The target is a protein annotated as a rhodanese-related sulfurtransferase, and the chain used here may be just one domain of it.

Target sequence: MAESEHVLDWLQSWYRSQCDGDWEHEWGVAIETLDNPGWTVRVDLEETDLADREYPRQEVIRGEHDWVMAWTSEKTFHVACGPGNLSEALRLFRAWATTSAVTGESVTP

The site lies mostly on β-strands, where the target's L34, I61, W67, M69, W71 and A80 offer hydrophobic surface alongside E59, G63, S73 and H78. Loops add the polar D35, N36, R57, E64 and H65. The binder is a nanobody, numbered sequentially along its chain rather than by an antibody scheme.

Starting nanobody: DVQLQASGGGSVQAGGSLRLSCVASQNLDNVIYEGWYRQVPGSQRERVALILSDFIYYAGSVEGRFTISRDNAKNSIYLQMNNLKPEDSAVYYCRALVEGKYWGQGTQVTVSS

Predicted structure:
């Protein structure tokens, strides 16, 4: 089956690929709402292929309720966003996690 | 966790000014957003000012009269309130979000007509 274009299905697959009987007892993914309003997403990268990969703080502000901020810190990928930007936020993680696919460096064990 | 201490409230005549201060217990360099909120007892809380990255947004009712600012060296956020009106009377709360919510101690503002 071809990989789904839905970012949530991709995130599920990524999470499953990290689960080895050990990782999932310490680490994971958290998605929470903000009362601003908005969302935060935190993805633990410890002991994954992405652990030492950096995402410098990137901020895209299109309006009071239309924004995304993403960065890595302490082996964790963070993104926060406006109330309608959750899918955009998750696509930033997917794009970053798979950036090397075109160059042949993507997910190289 | 981060604690926020709000101060600078008080009583003032309509047309007057006040400056509120909010001091954080630790560094705010990695904050997602910072803001000021106000609430009249029995009413819903209203966000009056927001710093989001380098952008600032105000509630329509205070735009042009209130100015939010940040002083990173002092771990502080300020709200300059000019041309105050009786409808600005409320308890004002500051907030800075790093990885969760933080509520500061409120400070009362009373504007006499």
């Amino acid at each position: 089956m071809a990989e789904s274009e839905h970012v949530l299905d991709w995130l599920q697959s990524w999470y499953r690929s990290q689960c080895d009987g050990d990782w999932e007892h310490e680490w994971g993914v958290a998605i929470e709402t903000l009362d601003n309003p908005g969302w935060t997403v935190r993805v633990d990268l410890e002991e994954t292929d992405l652990a030492d990969r950096e995402y410098p703080r990137q901020e895209v502000i299109r309006g009071e309720h239309d924004w995304v901020m993403a960065w890595t810190s302490e082996k964790t990928f963070h993104v926060a966003c406006g109330p309608g930007n959750l899918s955009e936020a998750l696509r930033l993680f997917r794009a970053w996690a798979t950036t090397s696919a075109v160059t042949g460096e993507s997910v190289t064990p | 966790d981060v604690q926020l201490q709000a101060s600078g409230g008080g009583s003032v005549q309509a047309g007057g000014s006040l400056r509120l201060s909010c001091v954080a217990s630790q560094n705010l360099d990695n904050v997602i957003y910072e803001g000021w909120y106000r609430q009249v007892p029995g009413s819903q809380r209203e966000r009056v000012a927001l710093i989001l990255s380098d952008f600032i947004y105000y509630a329509g009712s205070v735009e042009g009269r209130f100015t939010i600012s940040r002083d990173n060296a002092k771990n502080s956020i300020y709200l300059q309130m000019n041309n105050l009106k009786p409808e600005d009377s409320a308890v004002y709360y500051c907030r800075a979000l790093v990885e969760g919510k933080y509520w500061g101690q409120g400070t009362q503002v009373t504007v006499s007509s």

All structures and effects described here come from computational prediction of the interface, and none is measured. Each variant is built on the best design so far, the incumbent, and judged against it. Swaps are always in the binder.

The first variant is I32F+L52F. The binder's I32, in CDR1, rests on the target's W67, M69, W71 and A80, while L52, in CDR2, lies against the target's I61, W67 and M69. The pair is predicted to destabilize the complex severely. No reliable pose emerges, so there are no new contacts to read. Two rigid rings may be too much for neighbors that share one patch, though either swap alone could be responsible.

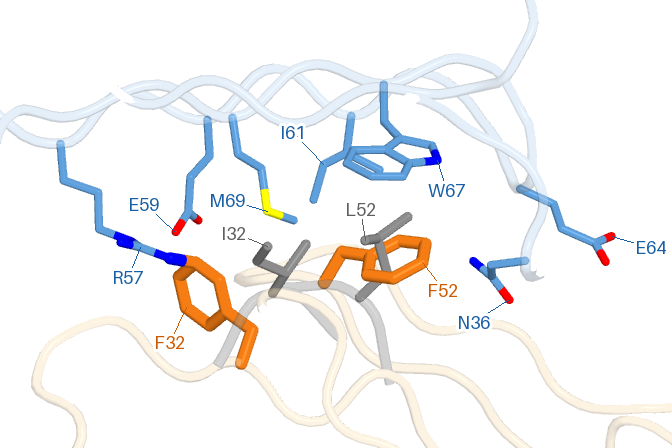
I32F+L52F near the target's I61, W67 and M69, with old side chains in gray, new ones in orange and target residues in blue. These views use one predicted model apiece and draw its polar contacts as dashes; a bond that most other predictions lack is treated as absent in the text.

Y33R+L52I changes the CDR1 tyrosine that leans on the target's N36, together with the same CDR2 leucine. This variant is expected to be a much weaker binder, and its position on the target is uncertain. Arginine replaces a flat ring with a flexible, charged chain, and isoleucine branches closer to the backbone than leucine does. Either could spoil the fit.

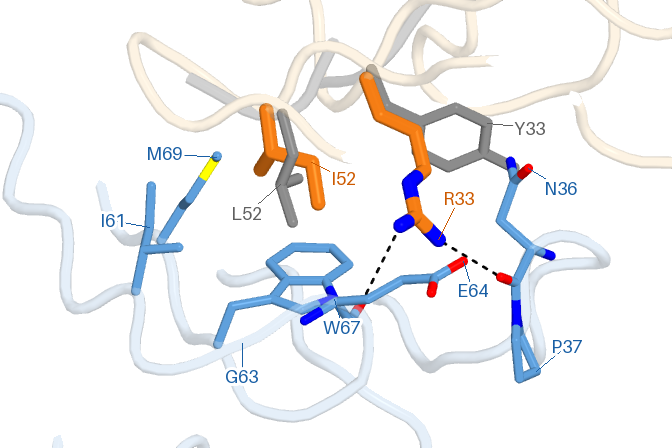
Y33R+L52I, shown with the target's N36, I61, W67 and M69.

In F55Y+L97F, the old residues are a CDR2 phenylalanine on the target's I61 and a CDR3 leucine on the target's L34. Predicted binding is essentially unchanged, and the incumbent stays. The binder's Y55 still meets I61, and its F97 reaches the target's T40 as well as L34, while its Y57 loses touch with the target's G63. Both positions seem to have room for a somewhat larger side chain, with no net benefit.

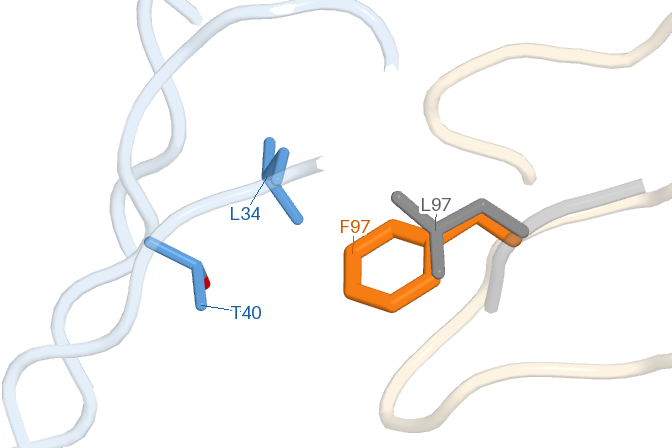
L97F beside the target's L34 and T40.

L52Q+S53Y alters adjacent CDR2 residues: the leucine on the hydrophobic patch, and a serine that hydrogen-bonds to the target's E59 and touches its I61. The result is a large predicted loss, with no dependable placement of the nanobody. Glutamine would put a polar amide against nonpolar surface, and tyrosine is probably too long to reproduce the serine's hydrogen bond. This variant cannot separate the two effects.

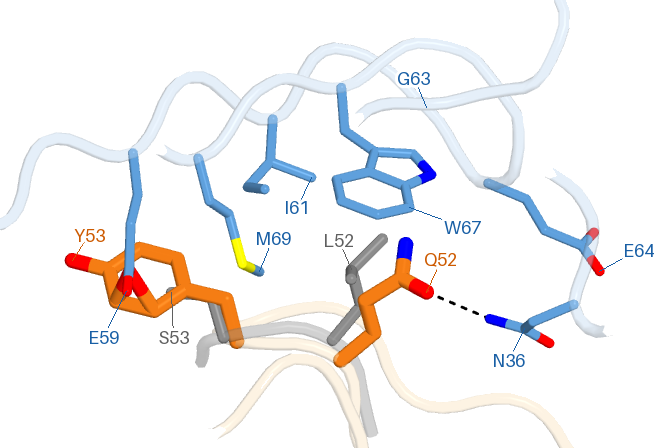
L52Q+S53Y with the target's E59, I61, W67 and M69.

I32V+Y57F trims a carbon from the isoleucine on the target's W67, M69, W71 and A80, and removes the hydroxyl from a CDR2 tyrosine lying on the target's G63 and E64. The modelled interface improves, and this becomes the incumbent. Both new residues keep their predecessors' partners, and the binder's N30 now settles against the target's W71. A smaller residue at 32 may let CDR1 sit more comfortably on the strands, although the gain belongs to the pair.

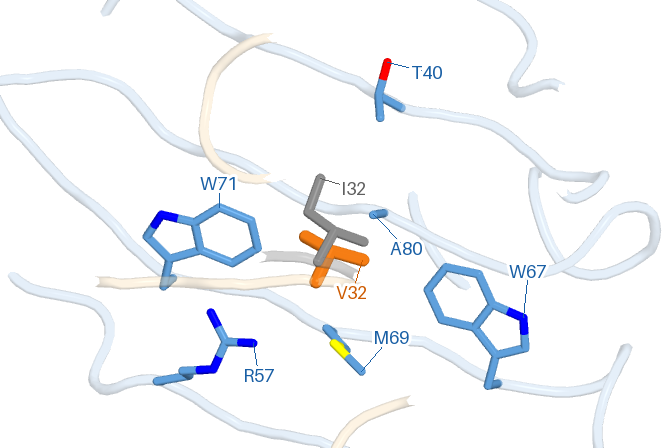
I32V among the target's W67, M69, W71 and A80.

K101D reverses the charge of a CDR3 lysine that hydrogen-bonds to the backbone of the target's T33. The swap is predicted to boost binding and is carried forward. D101 makes no persistent contact with the target, but the binder's framework residue Y37 gains a hydrogen bond to the target's N36. The benefit therefore looks indirect: releasing the lysine's tether may allow a small shift that serves the rest of the interface. Simple charge attraction is an unlikely explanation, since the target is itself acidic.

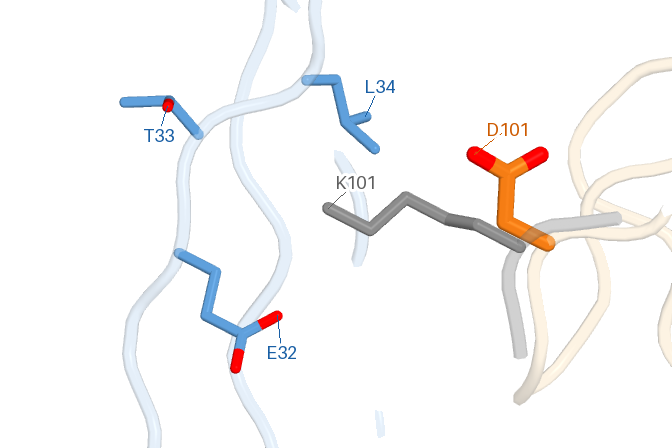
K101D near the target's E32, T33 and L34.

V32S+S53Y combines a change to the valine on the target's W67, M69, W71 and A80 with a change to the serine bonded to the target's E59. The modelled interface deteriorates sharply, leaving no trustworthy pose. A hydroxyl at 32 would be poorly matched to its nonpolar surroundings, but S53Y has now appeared in two such collapses and could account for this one by itself.

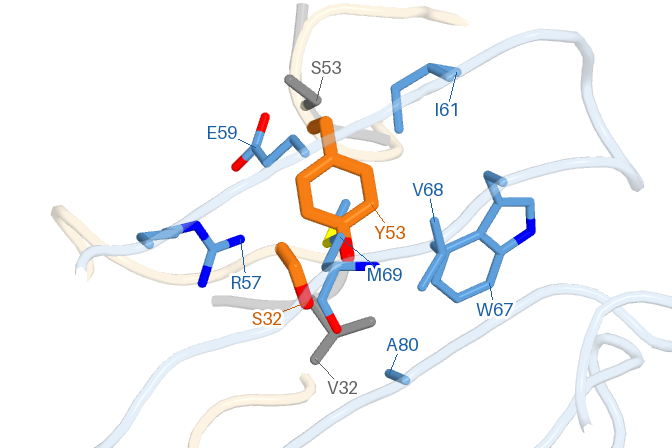
V32S+S53Y laid onto the earlier design's pose, with the target's E59, I61, W67, M69 and A80.

N30D turns the CDR1 asparagine resting on the target's W71 into an acid of nearly the same shape. It is expected to be a weaker binder than the incumbent. D30 still touches W71, so the contacts do not explain the loss. One possibility is that a carboxylate pays more than a neutral amide for giving up water beside the indole ring.

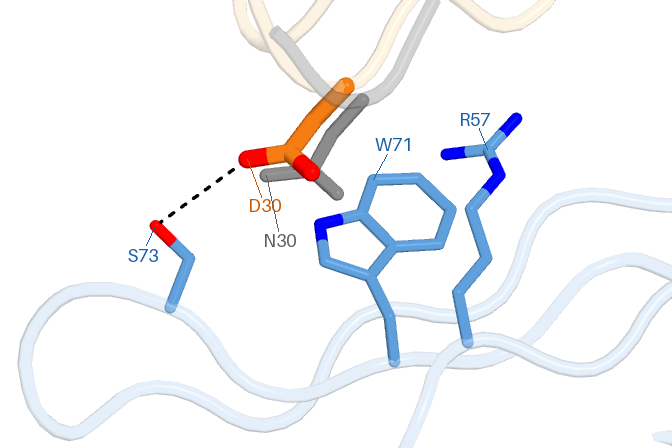
N30D with the target's R57, W71 and S73.

S53Y+F57W enlarges two CDR2 residues, the serine at the target's E59 and I61 and the phenylalanine, which in the incumbent rests on the target's E64. Together they are predicted to diminish binding greatly, and the nanobody again has no well-defined position. Tyrosine at 53 is the common thread across three different pairings, which makes it the leading suspect. Little can be concluded about tryptophan at 57.

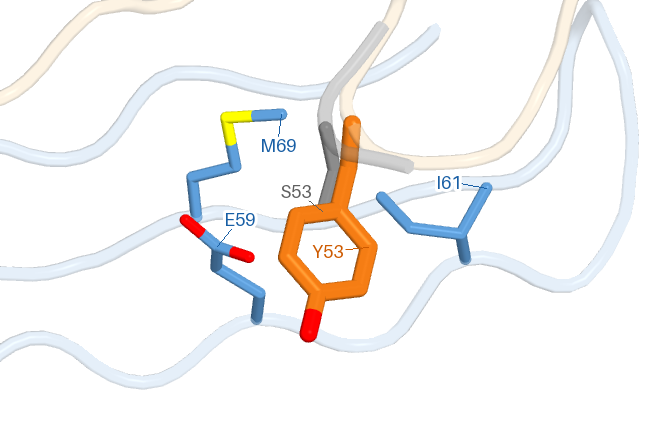
S53Y beside the target's E59, I61 and M69.

N30Q+V32M lengthens two CDR1 side chains, the asparagine on the target's W71 and the valine in the middle of the hydrophobic patch. This gives a predicted loss. Q30 keeps W71 and adds a hydrogen bond to the target's R57. M32 retains the target's W71 and A80 and reaches T40, but leaves W67 and M69. The longer methionine may be unable to sit where valine does, though the glutamine could contribute too, and its extra hydrogen bond does not rescue the pair.

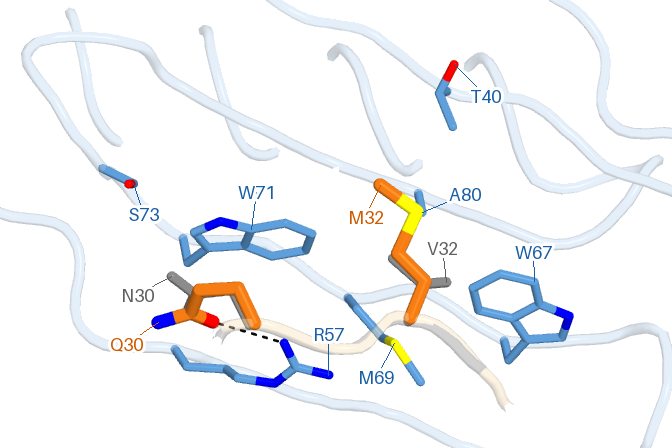
N30Q+V32M with the target's T40, R57, W67, M69, W71 and A80.

F57Y restores the hydroxyl to the binder's ring on the target's E64. The modelled interface holds steady, and phenylalanine is retained. Tyrosine lies against E64 just as phenylalanine does, so the hydroxyl appears to matter little. This suggests that I32V supplied most of the earlier gain from I32V+Y57F, with the caveat that the background now includes K101D.

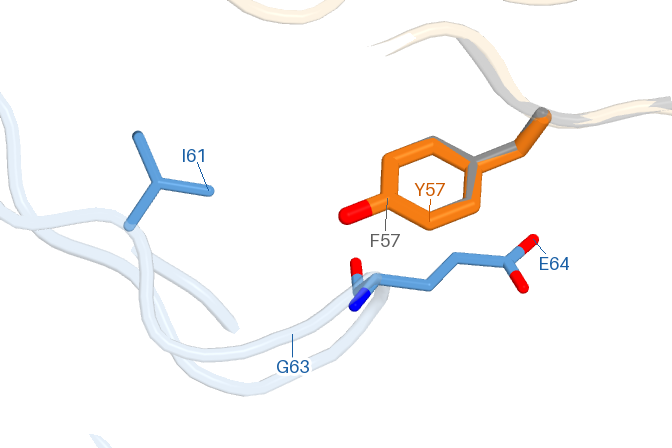
F57Y next to the target's I61, G63 and E64.

Y33F+V98T takes the hydroxyl off the CDR1 tyrosine, which by now touches the target's W67 as well as N36, and adds one at a CDR3 valine with no lasting target contact. The pair is predicted to stabilize the complex and becomes the new incumbent. F33 keeps the same partners, and T98 only grazes the target's W71. The notable change is next door, where the binder's E99 now lies against W71 and hydrogen-bonds to both W71 and the target's S73. A small rearrangement of CDR3 could explain the gain, but neither swap is tested alone.

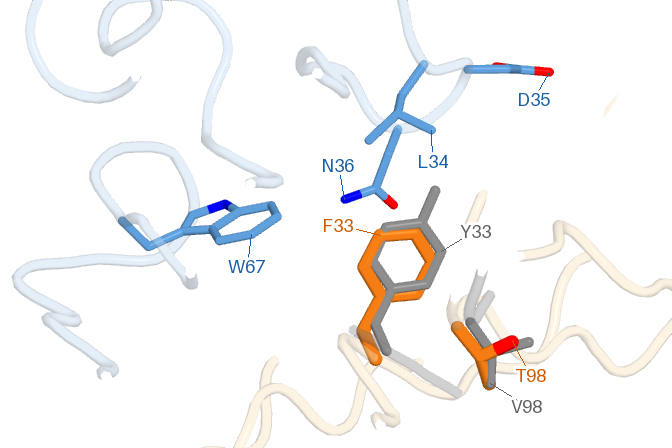
Y33F+V98T, shown with the target's L34, D35, N36 and W67.

S53I+E99L puts aliphatic side chains in place of two polar ones. The binder's S53 bonds to the target's E59, while its E99 bonds to the target's W71 and S73 and rests on W71 and H78. Predicted binding is much diminished. I53 touches the target's E59, I61 and M69, L99 stays on W71 and H78, and the binder's N30 picks up a hydrogen bond to W71. However, the hydrogen bonds from both swapped positions are gone. Nonpolar contact seems a poor substitute, perhaps because it leaves the target's polar groups covered and unsatisfied.

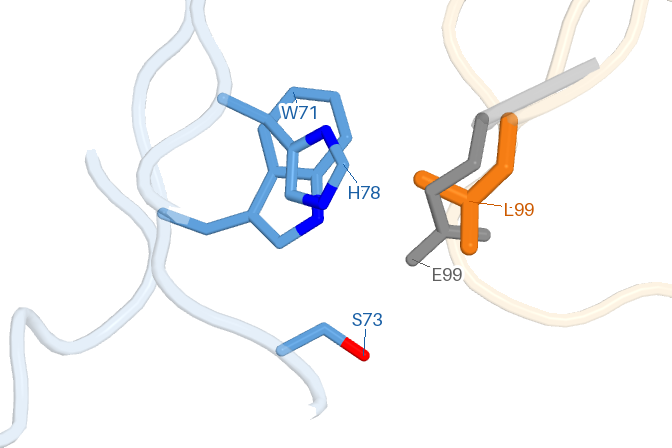
E99L against the target's W71, S73 and H78.

L52M+L97Y replaces the binder's leucine on the target's I61, W67 and M69 and its leucine on the target's L34. There is no appreciable predicted gain or loss, so neither swap is kept. M52 preserves the leucine's contacts, and Y97 extends to the target's T40. The binder's F33 trades W67 for L34, and its F57 regains the target's G63. Flexible, nonpolar methionine can probably adopt a leucine-like shape here, which phenylalanine and isoleucine would find harder, while glutamine lacks the hydrophobicity. Those three, however, all came with other suspect swaps.

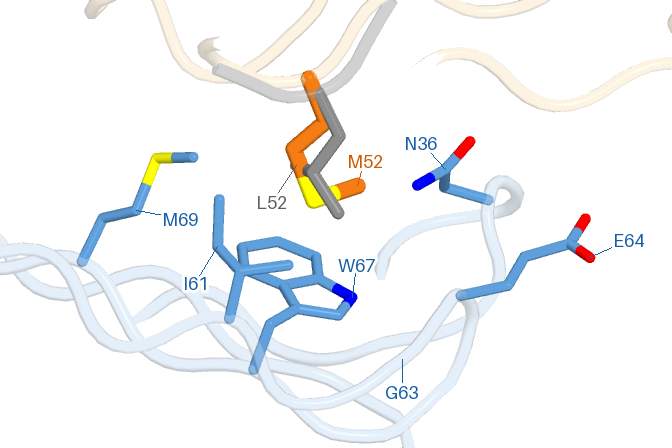
L52M with the target's I61, W67 and M69.

F33M+E99S changes the ring on the target's N36 and W67 and shortens the glutamate bonded to the target's W71 and S73. The modelled interface deteriorates. M33 keeps both partners, whereas S99 only brushes the target's W71 and H78 and makes neither hydrogen bond. Serine is polar but apparently lacks the reach. That agrees with the loss in the variant carrying E99L, although giving up the ring at 33 may also cost something.

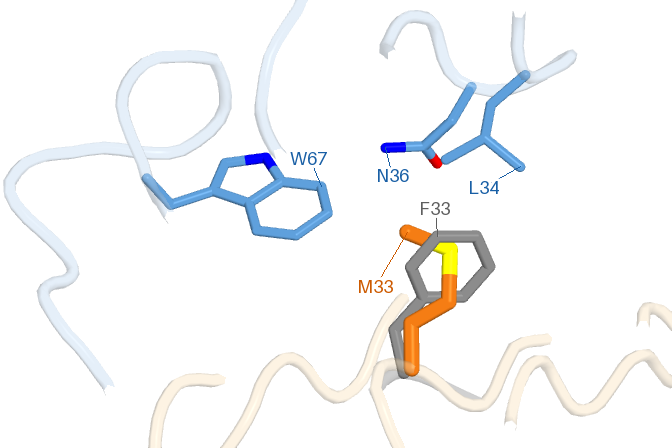
F33M among the target's L34, N36 and W67.

F57S replaces the binder's phenylalanine on the target's E64 with a small polar residue. This single swap is predicted to destabilize the complex heavily, and no credible pose remains. Since tyrosine and phenylalanine are interchangeable here, the ring itself is probably what counts. It offers a broad surface to the target's loop and may help hold the neighboring binder residues in place.

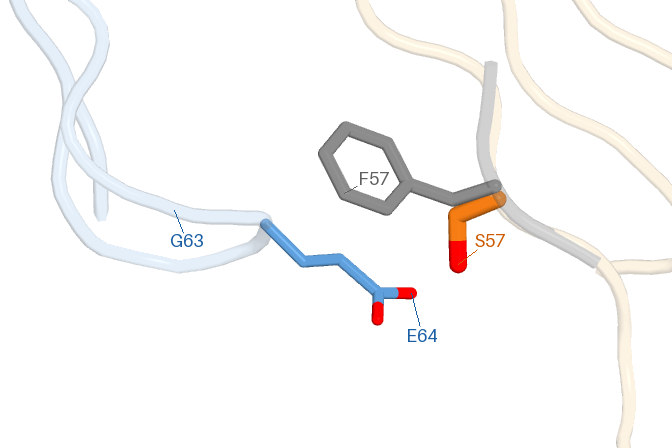
F57S laid onto the earlier design's pose, beside the target's G63 and E64.

V32A shrinks the valine on the target's W67, M69, W71 and A80 to a methyl side chain. Binding is expected to stay about level, and valine remains. A32 makes only glancing contact with the target's R57, M69, W71 and A80. The binder's L97 gains the target's T40, while its E99 stops resting on W71. Filling this spot evidently matters less than its many neighbors suggest, and avoiding excess bulk may matter more.

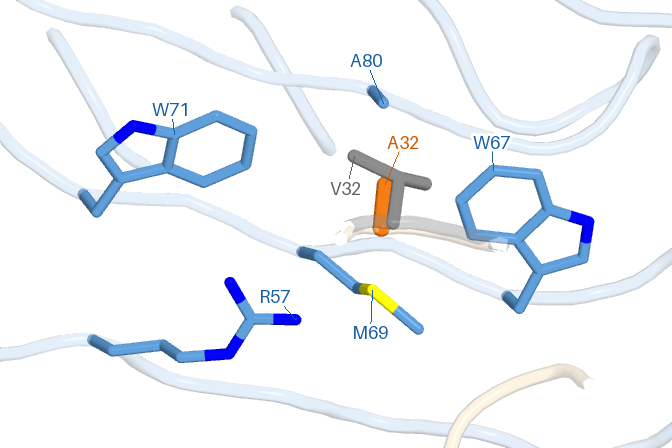
V32A with the target's R57, W67, M69, W71 and A80.

The best design overall is the incumbent carrying I32V+Y33F+Y57F+V98T+K101D. It has a confidently modelled interface and is expected to be a much stronger binder than the starting nanobody.

Final nanobody: DVQLQASGGGSVQAGGSLRLSCVASQNLDNVVFEGWYRQVPGSQRERVALILSDFIFYAGSVEGRFTISRDNAKNSIYLQMNNLKPEDSAVYYCRALTEGDYWGQGTQVTVSS

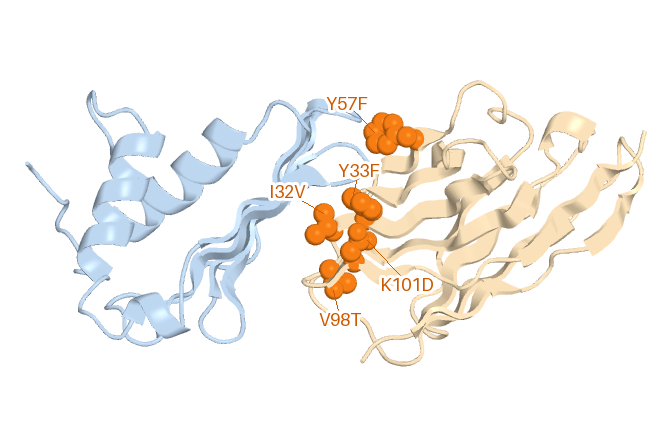
The final complex, with the target in pale blue, the binder in pale orange and the side chains that differ from the start as orange spheres.

On this target, the predictions favor modest nonpolar side chains over the patch formed by I61, W67, M69, W71 and A80. In the binder, that means valine or alanine at 32 and leucine or methionine at 52. They also favor phenylalanine or tyrosine at 57 against the target's E64, and the best design has phenylalanine at 33 against the target's N36 and W67. Binder positions 55 and 97, on the target's I61 and L34, accept some variation without any predicted gain.

Around that patch, the predictions favor polar residues of the right length: the binder's S53 for the target's E59, its E99 for the target's W71 and S73, and a neutral N30 beside W71. Aspartate is preferred to lysine at 101, and threonine at 98 accompanies the E99 hydrogen bonds. The binder's V31 backbone bonds to the target's R57, its Y37 and R47 to N36, and its R95 to the D35 backbone, while R47 also forms a salt bridge with E64. None of those binder residues is varied, so their importance is untested.

The clearest things to avoid are serine in place of the ring at 57 and aspartate at 30, each a predicted loss on its own. Paired swaps also argue against bulk at 53, large side chains at 32 and giving up the glutamate at 99.